User: The target is a DUF721 domain-containing protein from Roseateles.

Target sequence: MTTRYLPPRPKPAAPEPMDFGQAVSRHGTLAQLGQRLQASQRHLAVISVALPAGMRQFVQAGTLDDQGWTVVAHNAAIATKLRHMQPVLLRLLQEQGLLLEGELRIRVRQS

Starting nanobody, numbered sequentially: EVQLVESGGGVVQPGGSLRLSCVASRIIRRLGTVAWYRQTPGNQRDWLATIFPDGYIRYADSVKGRFTVSRDNAKNTVYLQMNSLRPEDTALYYCRDLFTGYWGQGTLVTVSS

Structure prediction before any mutation:
Amino acid sequence: MTTRYLPPRPKPAAPEPMDFGQAVSRHGTLAQLGQRLQASQRHLAVISVALPAGMRQFVQAGTLDDQGWTVVAHNAAIATKLRHMQPVLLRLLQEQGLLLEGELRIRVRQS
Amino acid sequence: EVQLVESGGGVVQPGGSLRLSCVASRIIRRLGTVAWYRQTPGNQRDWLATIFPDGYIRYADSVKGRFTVSRDNAKNTVYLQMNSLRPEDTALYYCRDLFTGYWGQGTLVTVSS
Repeated sequence: MTTRYLPPRPKPAAPEPMDFGQAVSRHGTLAQLGQRLQASQRHLAVISVALPAGMRQFVQAGTLDDQGWTVVAHNAAIATKLRHMQPVLLRLLQEQGLLLEGELRIRVRQS
Repeated sequence: EVQLVESGGGVVQPGGSLRLSCVASRIIRRLGTVAWYRQTPGNQRDWLATIFPDGYIRYADSVKGRFTVSRDNAKNTVYLQMNSLRPEDTALYYCRDLFTGYWGQGTLVTVSS
């Protein structure tokens, strides 16, 4: 009998009212992530002027954080070329007021 | 080749306003990320502002609050509205498409009493 008279699961009331608070938090966190992703893409747009046209498709925007910005190379050969160009890429960003005190990081894409 | 043409330069008194235009050929391509620069004789080009395809704009501190960038995608045009002009704003003004790397020819702005 005891289980027969269970109220409607508190599960909808308890987690779902907190889901409103969590939903607002998740929305705020998703907005912050979206802003960082857009900012990362803007960094890529700035350095693209220095990349040969055939190289651009092998370069992607990566993490942007308080320590710097990551550009992701499709493979090790592209990463080596980016590292060789790193001073030029950094100057382009700094010319636009970007990455003034942060580092430019170069990583290889993990499959 | 993509051609960028600046226009709207001229002579203006201190405190005055000018609006510059940067136009790309409509047949060839649409403008993407566009940056404005200026140059005085004997100096490197100074960055002023950049407008990105998503509408985000960055300004150099030296012009923030006085200059405004906008775009009209239907006309393939980016504008630089310059207000509260000062004699030190006298320069040759350029736009650059950061995807192609091409520069315009420049338009002269002279601010003098």

Expert: All structures and binding effects here are computed predictions, not measurements.

User: The first mutant has glutamate in place of Tyr56, methionine in place of Leu98 and arginine in place of Gly101. The originals touch the target's Arg42, Val46 and, faintly, Val49, respectively. What happens to predicted affinity?

Expert: It falls, so the starting design remains the reference. No reliable bound structure emerges, and no single mutation can be blamed.

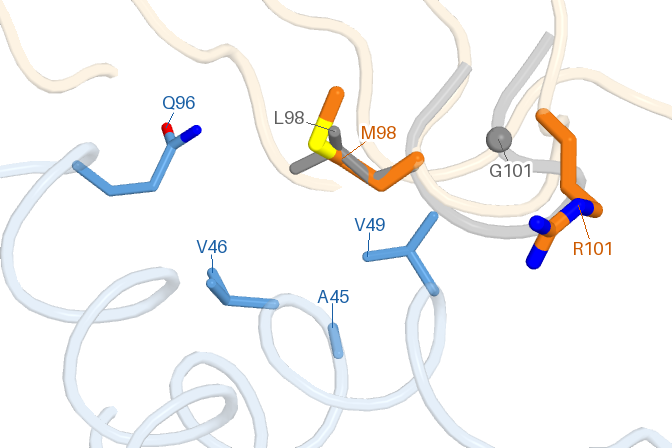
Methionine 98 and arginine 101 overlaid near target Val46 and Val49, with old side chains gray, new ones orange and target residues blue. These views use one predicted model apiece and draw its polar contacts as dashes; only those that persist from model to model count as bonds in the text.

User: Take glutamine in place of Arg58, which hydrogen-bonds to the target's Gln96 and Gly97 backbone and contacts its Leu98, plus glycine in place of the nanobody's Arg96, which grazes target Val49. Stronger or weaker?

Expert: Weaker, by prediction, with no dependable placement. Losing those hydrogen bonds or loosening CDR3 with glycine could each contribute.

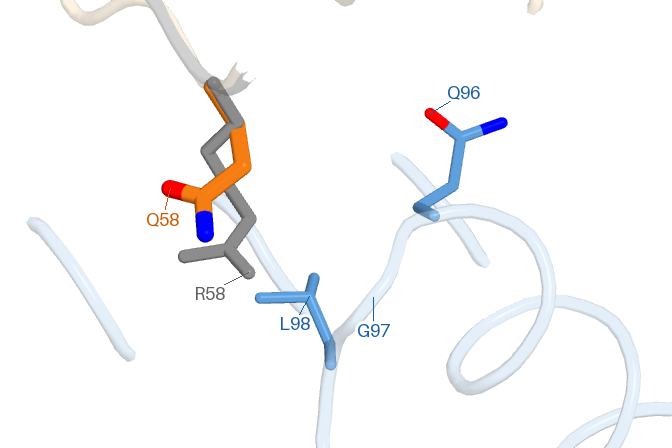
Glutamine 58 overlaid beside target Gln96, Gly97 and Leu98.

User: Try glycine in place of Ala35, asparagine in place of Asp54 and leucine in place of Tyr56. Ala35 brushes target Gln96; Asp54 forms a salt bridge with target Arg42, and Tyr56 rests against it. Would this bind less well?

Expert: Yes, it is predicted to, and its position is uncertain. Arg42 loses both a countercharge and an aromatic neighbor, which may explain it.

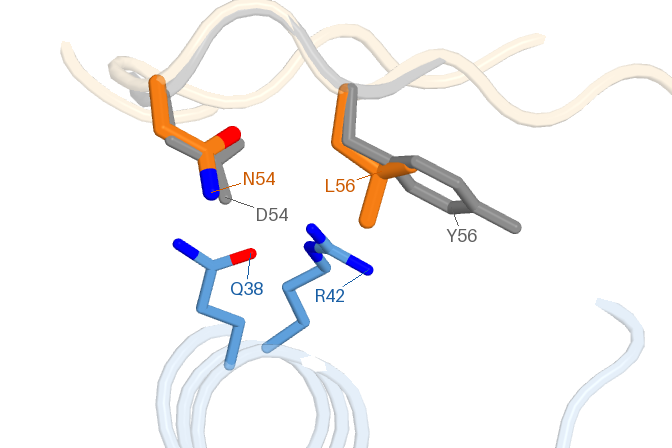
Asparagine 54 and leucine 56 overlaid near target Gln38 and Arg42.

User: I only want improvements. Does tryptophan in place of Phe52, with phenylalanine in place of Leu98, qualify? Both originals touch target Val46, and Phe52 also meets Arg42.

Expert: It qualifies: predicted binding rises greatly, making this the reference. Trp52 keeps those contacts, reaches the target's Leu98 and hydrogen-bonds to its Arg42 backbone. Phe98 spreads across target Val46, Val49, Leu92 and Gln96. The larger rings probably cover this mostly nonpolar patch better, though their shares are inseparable. Meanwhile, the nanobody's Arg58 lets go of target Gln96 and Leu98.

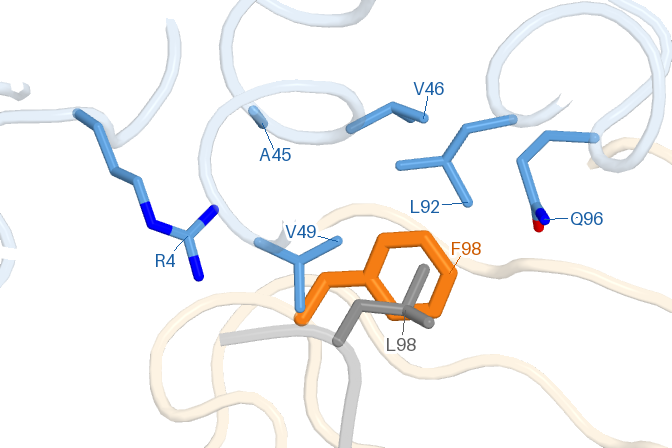
Phenylalanine 98 among target Val46, Val49, Leu92 and Gln96.

User: In CDR3, Phe99 hydrogen-bonds through its backbone to target Arg56. What does leucine in its place do to affinity?

Expert: It raises predicted affinity, and the reference now carries Leu99. The backbone bond persists, so the contacts don't explain the gain.

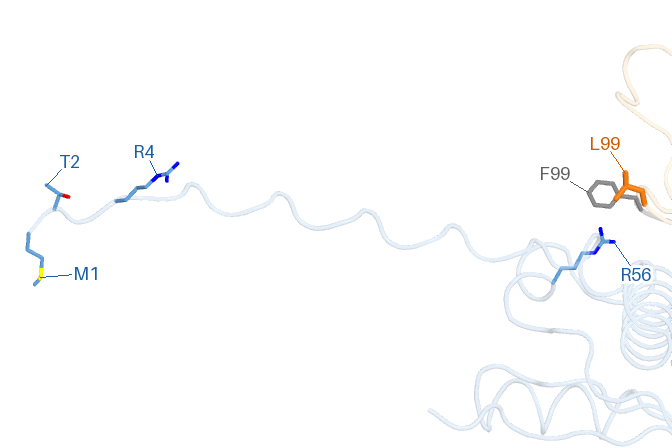
Leucine 99 near target Arg56.

User: Consider phenylalanine in place of Tyr56, leucine in place of Phe98 and arginine in place of Leu99. The originals engage the target's Arg42, its Val46 patch and its Arg56, respectively. Stronger or weaker?

Expert: Much weaker in the model, and the nanobody shifts. Phe56 still meets Arg42, but the new leucine touches only target Gln96, and Arg99 loses the backbone bond. Poorer nonpolar coverage and repulsion from target Arg56 are both plausible causes.

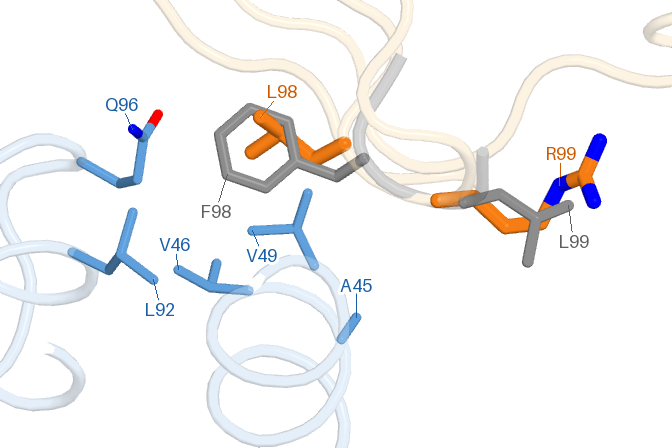
Leucine 98 and arginine 99, with target Val46, Val49, Leu92 and Gln96.

User: Would asparagine in place of Leu99, whose backbone bonds to target Arg56, bind less well?

Expert: No, it is expected to bind about as well, and Leu99 stays. The bond survives, suggesting this position needs no hydrophobic side chain.

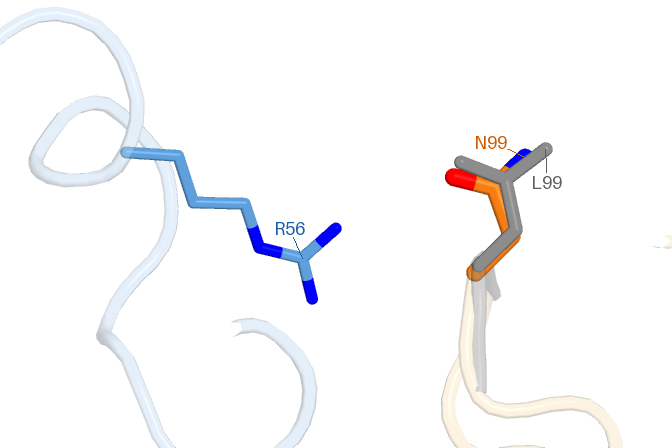
Asparagine 99 beside target Arg56, with the earlier nanobody overlaid.

User: Does leucine alone in place of Tyr56, the CDR2 ring against target Arg42, count as an improvement?

Expert: It doesn't; predicted binding drops sharply, leaving no trustworthy complex. A flat ring can lie against arginine's charged group, which branched leucine probably cannot mimic.

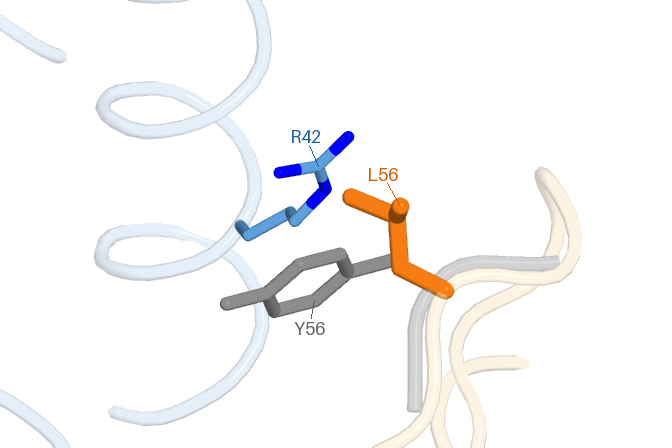
Leucine 56 overlaid beside target Arg42.

User: Now aspartate in place of Thr50, tyrosine in place of Asp54 and methionine in place of Leu99. The originals bond to target Gln96, Arg42 and Arg56, respectively. What happens to affinity?

Expert: It is predicted to fall steeply, with no clear docking position. Tyrosine cannot form the salt bridge, and aspartate may put charge where a neutral hydroxyl fits better.

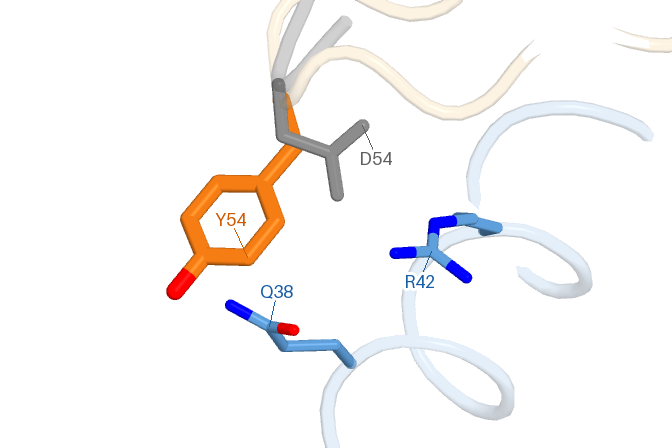
Tyrosine 54 overlaid near target Gln38 and Arg42.

User: What about tryptophan in place of Tyr56, alanine in place of Phe98 and glutamine in place of Leu99, which contact the target's Arg42, Val46 patch and Arg56? Stronger or weaker?

Expert: Far weaker, by computation, and the bound arrangement is unresolved. Alanine is presumably too small to cover the patch, though the other mutations may also matter.

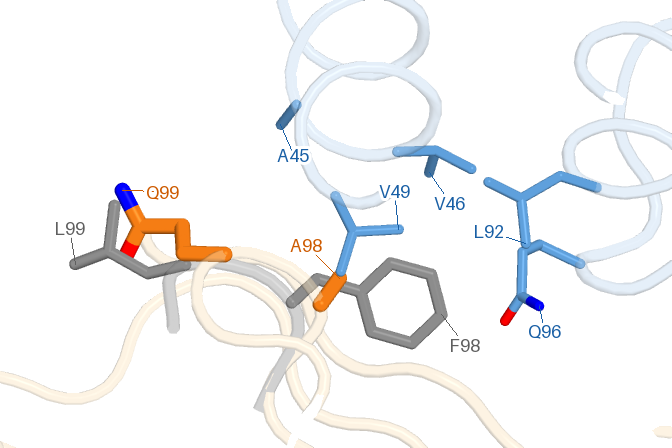
Alanine 98 and glutamine 99 overlaid near target Val46, Val49 and Leu92.

User: Take serine in place of Arg29, phenylalanine in place of Trp52 and glycine in place of Leu99. Arg29 has no lasting contact, Trp52 engages target Arg42, Val46 and Leu98, and Leu99 bonds to target Arg56. Would it bind less well?

Expert: Yes, much less well in the prediction. Phe52 touches target Arg42, Ala45 and Val46, but lacks the ring NH that bonds to Arg42's backbone. Phe98 slips off target Leu92, although Arg58 regains its earlier contacts and Gly99 keeps the backbone bond. Losing tryptophan is a likely contributor, but is not isolated.

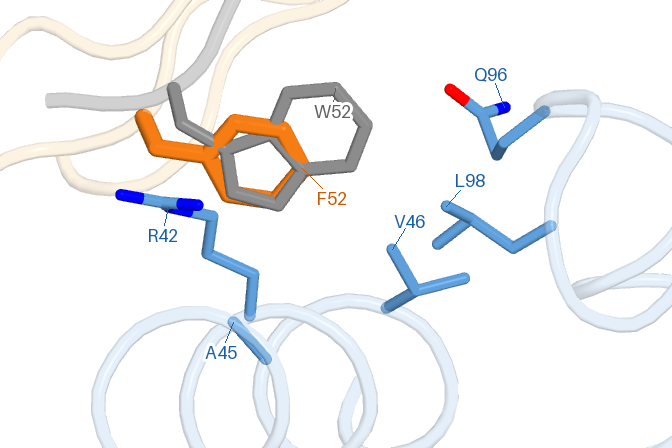
Phenylalanine 52 among target Arg42, Ala45, Val46 and Leu98.

User: Does glutamine in place of Trp52, with glutamate in place of Asp54 and glycine in place of Tyr56, make the cut? All three originals contact target Arg42.

Expert: No; computed binding plunges, without a credible complex. The negative charge remains, but apparently cannot suffice with both rings gone.

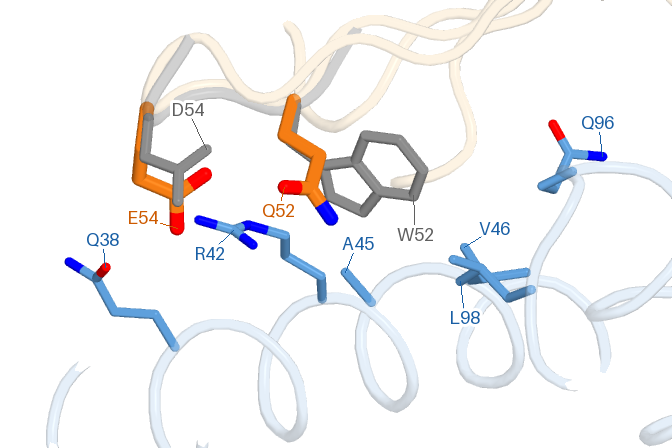
Glutamine 52 and glutamate 54 overlaid near target Arg42 and Val46.

User: What do histidine in place of Asp54, target Arg42's salt-bridge partner, and tryptophan in place of Phe98, on the target's Val46 patch, do to affinity?

Expert: They lower predicted affinity greatly, and placement is unreliable. Histidine removes the negative charge, and tryptophan may overfill the patch.

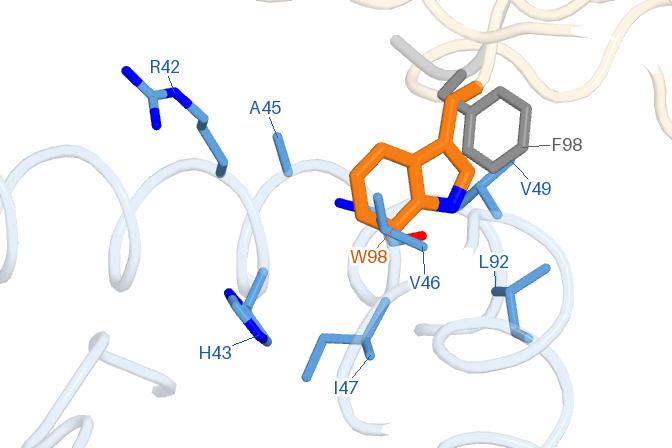
Tryptophan 98 overlaid near target Val46, Val49 and Leu92.

User: Try serine in place of Tyr56, tryptophan in place of Leu99 and proline in place of Gly101. The originals meet target Arg42, Arg56 and, lightly, Val49. Stronger or weaker?

Expert: Much weaker as modelled, and it docks differently. Ser56 has no stable partner, Trp99 lies on target Met85, Pro87 and Val88, and Pro101 skims target Arg91. The missing ring or an altered CDR3 shape could be responsible.

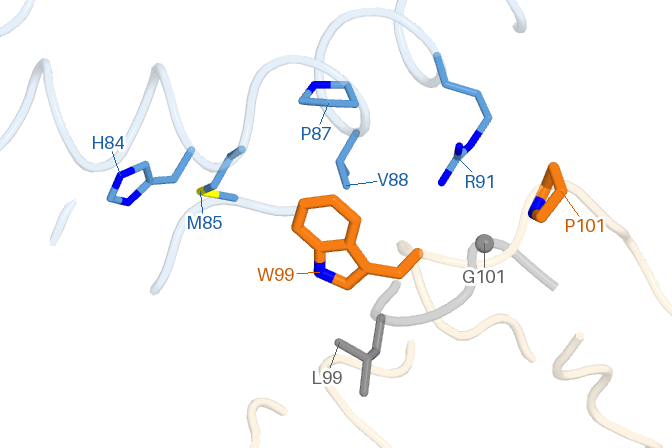
Tryptophan 99 and proline 101 near target Met85, Pro87, Val88 and Arg91, with the earlier nanobody overlaid.

User: Consider glycine in place of Asp54, glutamine in place of Arg58 and tyrosine in place of Phe98, which engage the target's Arg42, Gly97 backbone and Val46 patch. Would this bind less well?

Expert: Yes, far less well by prediction, with no convincing bound structure. The salt bridge is removed, and tyrosine's hydroxyl may suit the nonpolar patch poorly.

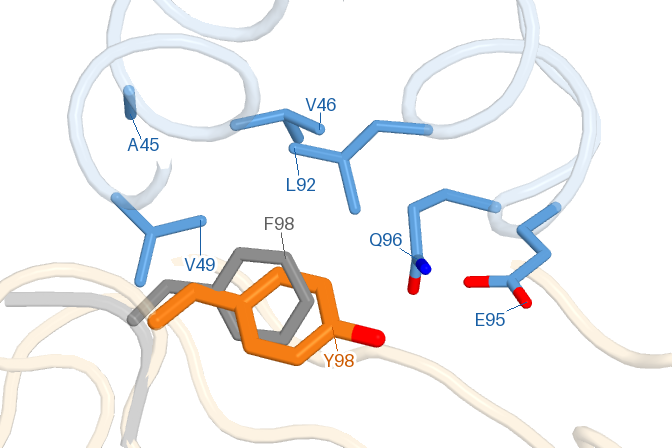
Tyrosine 98 overlaid near target Val46, Val49, Leu92 and Gln96.

User: Does phenylalanine in place of Tyr56, with asparagine in place of both Arg58 and Leu99, qualify as an improvement? The originals contact the target's Arg42, Gly97 backbone and Arg56.

Expert: It does; predicted binding rises, and this becomes the reference. Phe56 stays against Arg42, while Asn58 hydrogen-bonds to the backbone of both target Gln96 and Gly97. Trp52 gains contact with Gln96, Trp47 leaves Gly97, and Asn99 only grazes target Arg56. Since Asn99 alone changes little, the gain probably comes from position 56, 58 or both.

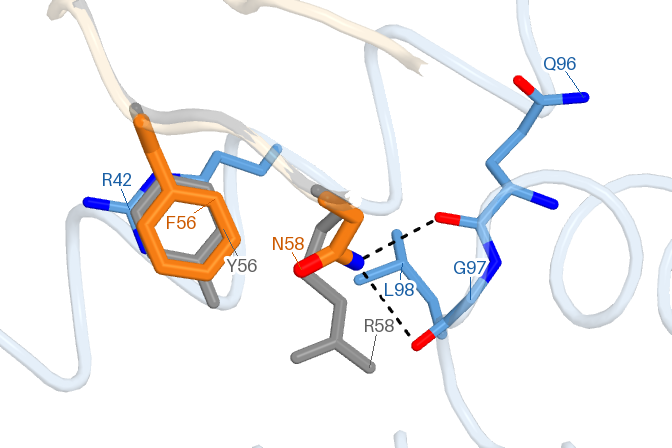
Phenylalanine 56 and asparagine 58 with target Arg42, Gln96 and Gly97.

User: Which design is best overall?

Expert: That one, carrying Trp52, Phe56, Asn58, Phe98 and Asn99. It is predicted to bind far better than the start, with a confidently modelled interface.

Final sequence: EVQLVESGGGVVQPGGSLRLSCVASRIIRRLGTVAWYRQTPGNQRDWLATIWPDGFINYADSVKGRFTVSRDNAKNTVYLQMNSLRPEDTALYYCRDFNTGYWGQGTLVTVSS

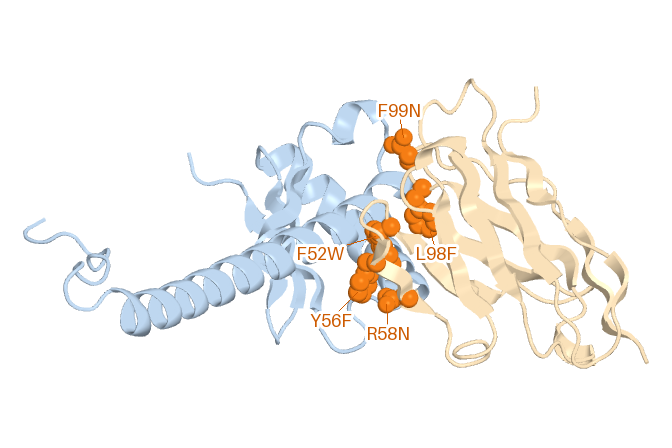
The final complex, with the target pale blue, the nanobody pale orange and its changed side chains as orange spheres.

User: What does this target want from a binder?

Expert: Around target Arg42, the predictions favor tryptophan at nanobody position 52, aspartate at 54, and phenylalanine or tyrosine at 56. They favor phenylalanine at 98 to cover target Val46, Val49 and Leu92. Target Gln96 takes hydrogen bonds from the nanobody's Tyr37, Trp47 and Thr50, and asparagine at 58 suits the backbone there. Position 99 accepts leucine or asparagine.

They disfavor losing the ring at 56, the clearest single-mutation warning. Replacing Trp52, Asp54 or Phe98 also looks best avoided, though that evidence comes only from combined mutations.